# Reading a nanobody interface with an Actinoplanes DUF222 protein

The target, a DUF222 domain-containing protein from Actinoplanes: MSDFTVSIERLLTQVHHWEERRWSQPAGPVTRAQAVFALAQQLADLGAEAEKTPAREVPFVHAMVLPDQLRVLAADIMAAGPPPELLTRATTAVTETRSAL

The starting binder, a nanobody (VHH): QVQLVESGGGLVQPGGSLRLSCAASGFFSTIFNSLTMGWFRQAPGQGLEAVAAIIARGGSTYYADSVKGRFTISRDNSKNTLYLQMNSLRAEDTAVYYCAAVVFKDSVDLSAFEYWGQGTLVTVSS

The site comprised helical target residues within Q34–D45 and A93–A100, plus loop residues P29, V30 and E57. The nanobody met it with all three CDRs and its framework residue V2. Numbering runs sequentially along each chain, without an antibody scheme. All structures and outcomes here were computed, not measured.

## 1. F28→I

According to the prediction, the F28→I variant bound the target better than the starting design, and it became the running best. In CDR1, phenylalanine had rested against target A35, E96 and A100. Isoleucine gave up A35, while binder N33 gained a hydrogen bond to target Q42. The more compact hydrophobic side chain may have let the loop settle better.

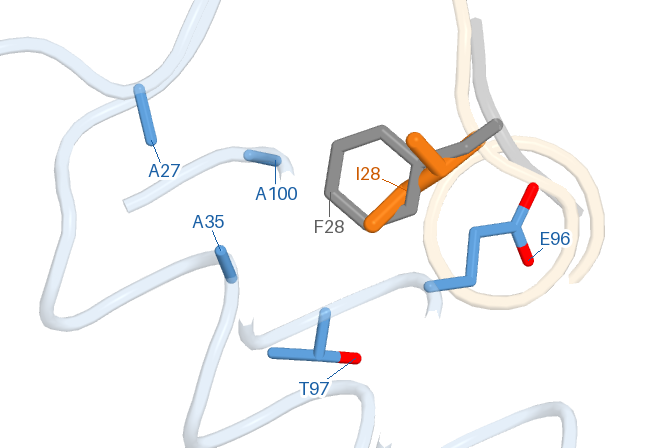
F28→I, with the old side chain gray, the new one orange, and target residues including A35, E96 and A100 blue. These views use one predicted model apiece and draw its polar contacts as dashes; a bond that most other predictions lack is treated as absent in the text.

## 2. I28→P and S29→V

Together, I28→P and S29→V left the binder with a far weaker predicted grip. I28 had touched target E96 and A100, and S29 had hydrogen-bonded to E96. The variant could not be placed reliably, so its contacts are unknown. Proline may have distorted CDR1, and valine lacks serine's hydroxyl, but neither can be singled out.

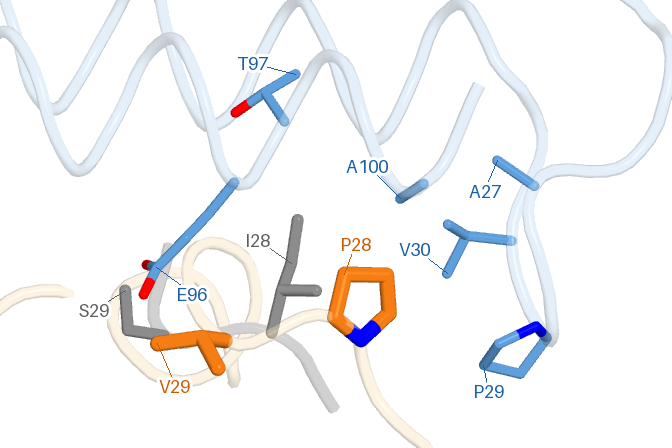
I28→P and S29→V, with target P29, V30, E96, T97 and A100.

## 3. Y115→D

With Y115→D in CDR3, the binder's modelled hold loosened. Tyrosine had donated a hydrogen bond to the backbone of target P29, whereas aspartate, shorter and normally unable to donate one, found no lasting partner. Binder N33 also lost its bond to target Q42, and a new contact between binder I28 and target T97 apparently did not compensate.

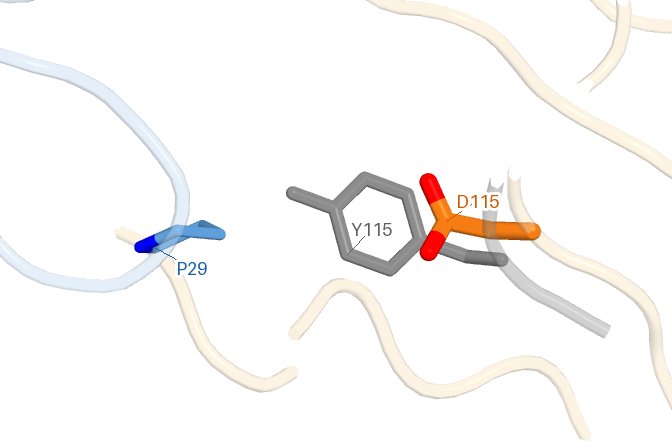
Y115→D, with target P29.

## 4. S29→H

The S29→H variant was predicted to bind about as well as the running best, so serine stayed. Histidine preserved this CDR1 position's hydrogen bonding to target E96, including the backbone interaction. That suggests some freedom in size here, provided the polar contacts survive.

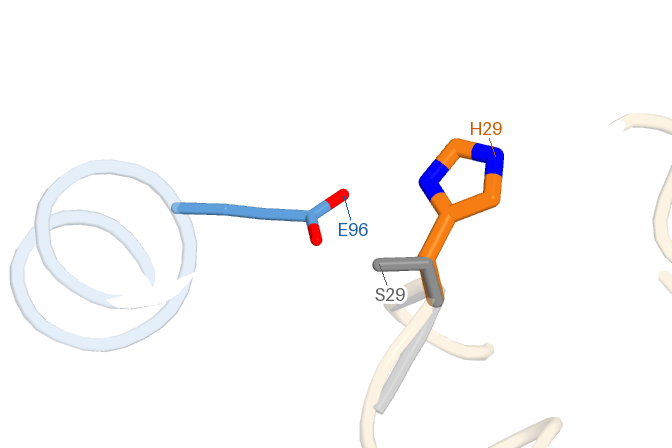
S29→H, with target E96.

## 5. I28→F and N33→R

Combining I28→F and N33→R in CDR1 left the nanobody binding far less tightly in the prediction. Phenylalanine still touched target E96 and A100, arginine lay against target Q42 without asparagine's hydrogen bond, and binder T30 picked up target L39. Undoing the first substitution plausibly contributed, but these modest contact changes do not explain so large a drop.

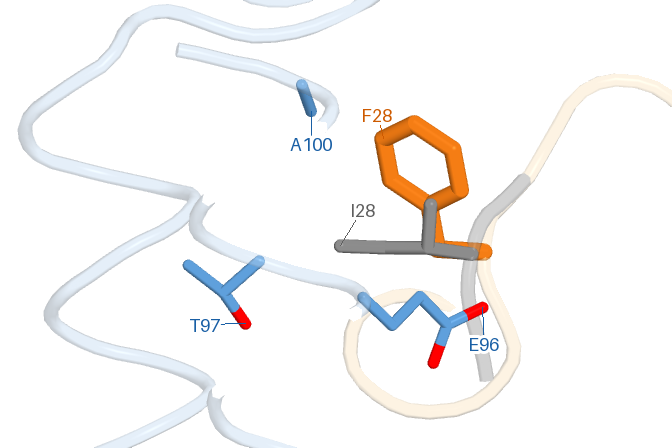
I28→F, with target E96, T97 and A100.

## 6. F104→Y

Once F104→Y was present, the computed hold weakened. The CDR3 ring still sat against target Q34, F37 and A38, and tyrosine added hydrogen bonds to the backbone of Q34 and A38. The contacts therefore do not account for the loss. One possibility is that stripping water from the hydroxyl cost more than those bonds returned.

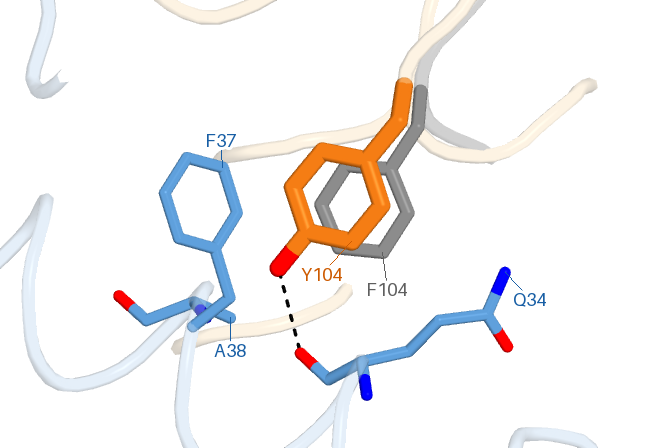
F104→Y, with target Q34, F37 and A38.

## 7. R57→S

The prediction had the R57→S variant binding worse than the running best. From CDR2, arginine had lain along target Q41 and formed salt bridges with target D45 and E57. Serine managed only a hydrogen bond to E57, probably lacking both the reach and the positive charge that suit this acidic patch.

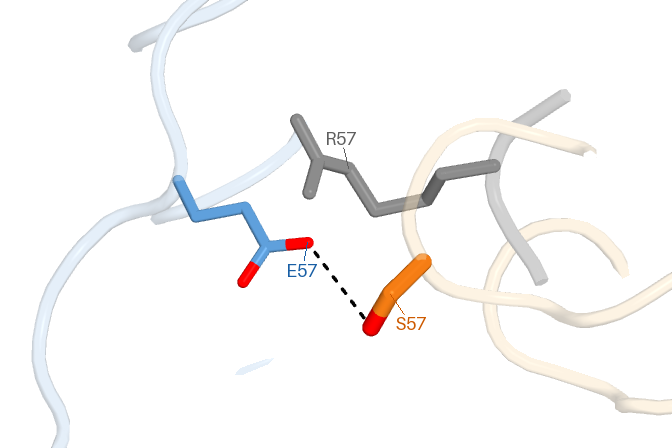
R57→S, with target E57 and the old binder laid onto the new pose.

## 8. T30→V

T30→V was predicted to leave the nanobody binding more tightly, and it joined I28 in the running best. Valine resembles threonine in shape but has a methyl in place of the hydroxyl. It kept this CDR1 position's contacts with target A38 and Q42 and added L39, suggesting a preference for nonpolar surface. Elsewhere, binder I28 reached target T97, and binder Y115 lost its hydrogen bond to target P29.

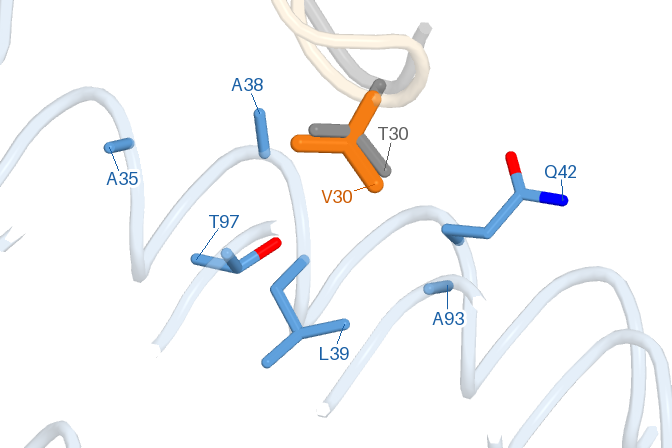
T30→V, with target residues including A38, L39 and Q42.

## 9. I31→V and S34→W

With I31→V and S34→W in CDR1, the modelled hold tightened, and both were carried forward. Binder position 31 touched target V30 before and after. Position 34 changed more: serine had only grazed target A38, while tryptophan spread across F37, A38 and Q41. In CDR3, V103 and F104 gained contact with target V30, and F104 left A38. The broad indole ring looked the likelier contributor, though this design alone could not separate the substitutions.

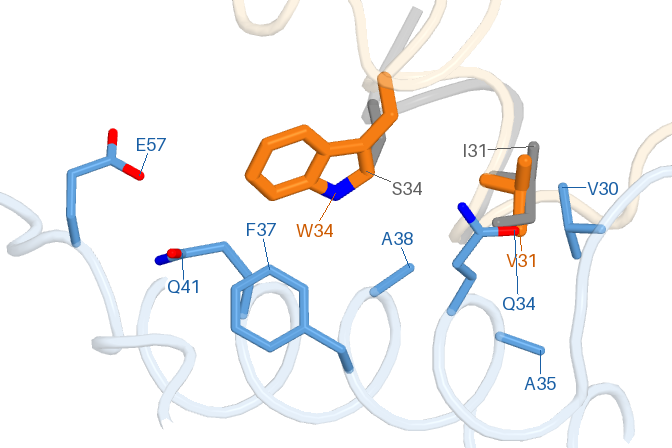
I31→V and S34→W, with target residues including V30, F37, A38 and Q41.

## 10. W34→A

According to the prediction, the W34→A variant bound worse than the running best. Alanine merely brushed target A38 and gave up F37 and Q41, while binder F104 shifted from target V30 back to A38. Because binder V31 remained, this isolated tryptophan's value, which probably came from covering the helix face.

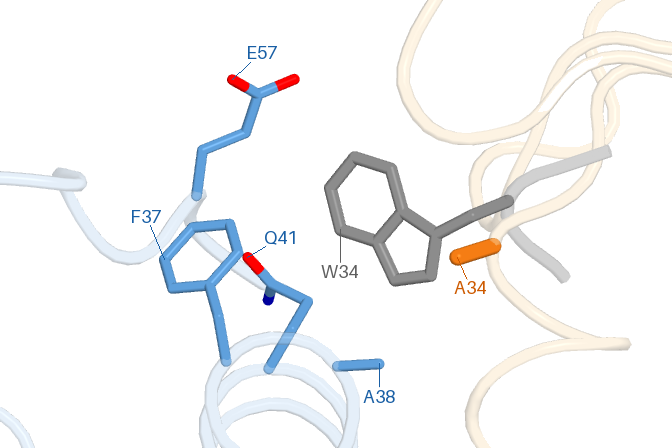
W34→A, with target F37, A38, Q41 and E57.

## 11. I28→F and V30→L

The binder substitutions I28→F and V30→L left predicted binding far weaker. Phenylalanine kept target A100 but traded E96 and T97 for A35, and binder S29 lost its backbone hydrogen bond with E96. Leucine touched the same target residues as valine had. The combined bulk may have pushed CDR1 out of position.

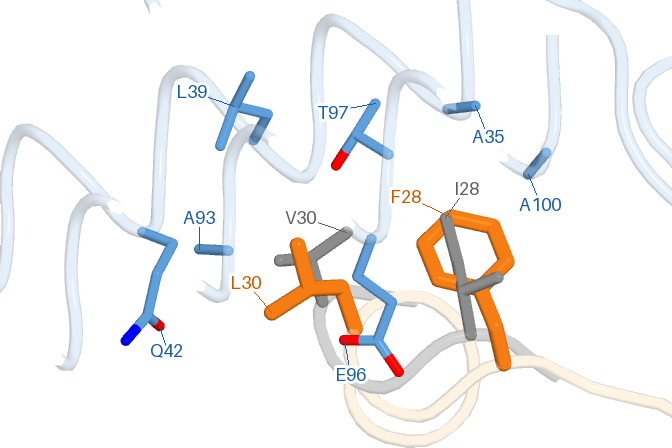
I28→F and V30→L, with target residues including A35, L39, Q42, E96 and A100.

## 12. N33→R

With N33→R alone, the computed hold stayed about the same, and asparagine was kept. By now N33 only skimmed target Q42. Arginine leaned on Q42 and hydrogen-bonded to it, perhaps paying for that by immobilizing a flexible side chain. This points toward F28, or the combination, as the trouble in design 5, although the background had since changed.

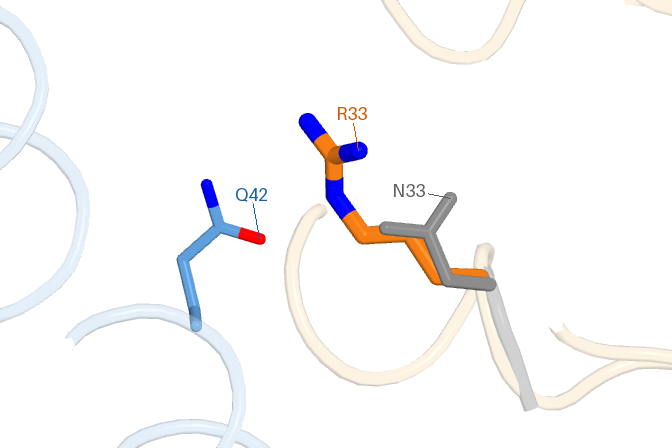
N33→R, with target Q42.

## 13. V30→I

The binder's V30→I variant was predicted to bind worse than the running best. Isoleucine met target A38, L39 and Q42 just as valine had, so the contacts offer no explanation. Since valine also outperformed threonine, a reasonable inference is a snug nonpolar space with little room for another carbon.

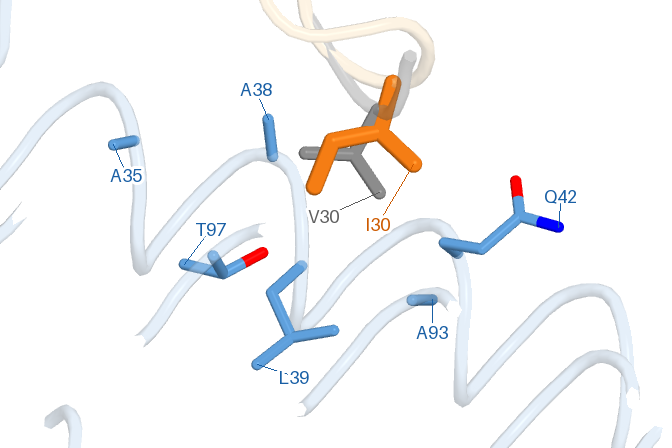
V30→I, with target residues including A38, L39 and Q42.

## 14. I28→R and R57→N

I28→R with R57→N left the nanobody binding far less tightly in the calculation. No dependable arrangement of the complex emerged. Chemically, the pair put a charge where isoleucine had nestled against target E96, T97 and A100, and removed the charge that had paired with target D45 and E57. Either or both could have been responsible.

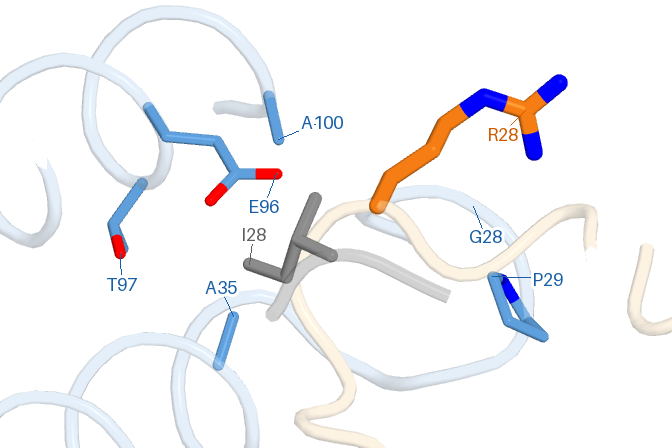
I28→R, with the variant laid onto the earlier design's pose near target E96, T97 and A100.

## 15. R57→I and F104→M

With R57→I and F104→M present, the predicted hold loosened greatly. Isoleucine hardly reached target E57, losing the salt bridges and the Q41 contact. Methionine lay against target Q34, F37 and A38, where phenylalanine had touched V30 and Q34. A penalty for losing arginine would agree with design 7, but methionine's share is unknown.

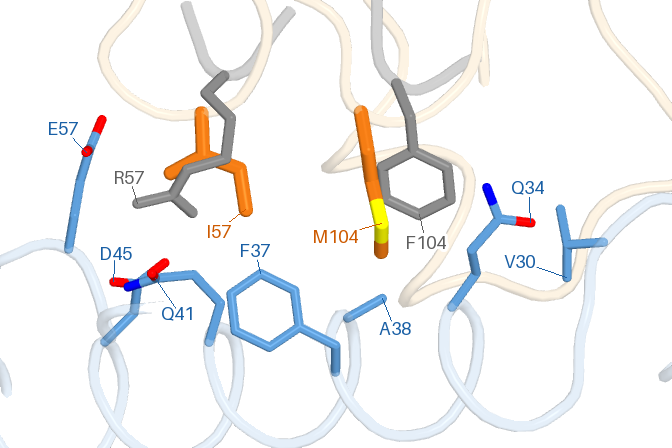
R57→I and F104→M, with target V30, Q34, F37, A38, Q41, D45 and E57.

## 16. I28→N

The I28→N variant was predicted to bind far worse than the running best. Asparagine made only glancing contact with target E96, T97 and A100, where isoleucine had fitted closely, and binder V30 lost target Q42. The two side chains are similar in size, so isoleucine's hydrophobicity and shape probably mattered.

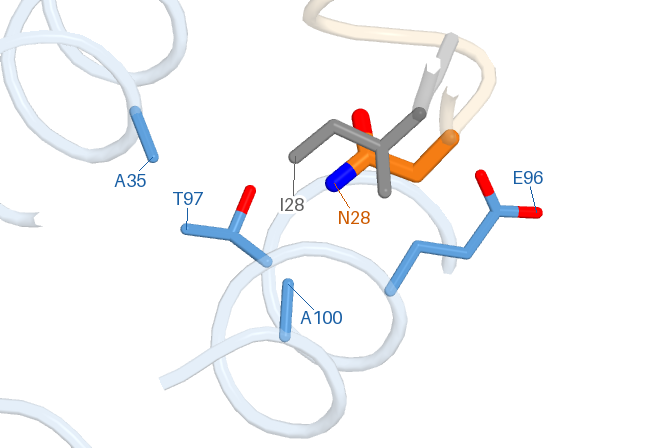
I28→N, with target A35, E96, T97 and A100.

## 17. D106→E

D106→E left predicted binding about as tight as before, and aspartate stayed. Neither residue made a persistent target contact from this CDR3 position, so lengthening the side chain at the same charge presumably changed little.

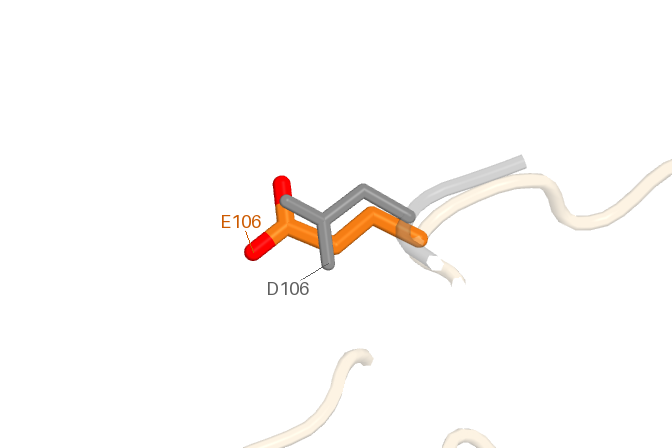
D106→E, with no target residue near enough to draw.

## The best design and what the target favors

Design 9 was the best overall, carrying F28→I, T30→V, I31→V and S34→W. Its interface was modelled with confidence, and it was predicted to bind far better than the start.

Its sequence: QVQLVESGGGLVQPGGSLRLSCAASGFISVVFNWLTMGWFRQAPGQGLEAVAAIIARGGSTYYADSVKGRFTISRDNSKNTLYLQMNSLRAEDTAVYYCAAVVFKDSVDLSAFEYWGQGTLVTVSS

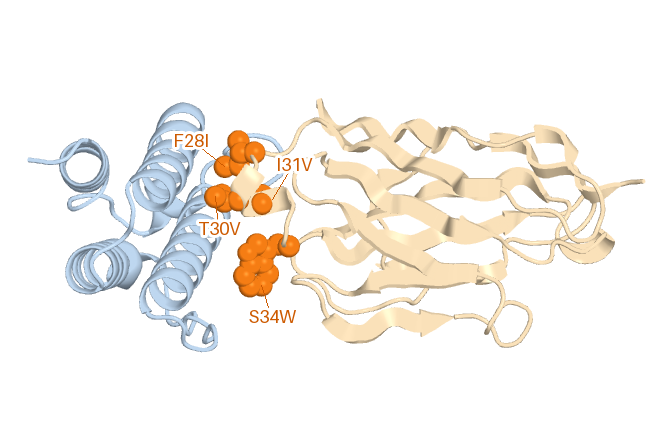
The final complex, with the target pale blue, the binder pale orange, and side chains that differ from the start as orange spheres.

The predictions favor a closely fitted, largely hydrophobic CDR1. That means isoleucine at binder position 28 against target E96, T97 and A100, valine at 30 against target A38, L39 and Q42, and tryptophan at 34 across target F37, A38 and Q41. At binder position 29, either serine or histidine supplied the hydrogen bonding to target E96.

Outside CDR1, they favor binder R57, long and positive, beside target D45 and E57. Phenylalanine was preferred to tyrosine at binder position 104, and tyrosine to aspartate at 115, although Y115's hydrogen bond did not persist in the best design. Binder positions 33 and 106 tolerated the single substitutions tried.

The predictions argue against asparagine or phenylalanine at binder position 28, going larger than valine at 30, shrinking 34, and removing the charge at 57. Extra hydrogen bonds alone were a poor guide, since those from binder Y104 and R33 brought no predicted gain.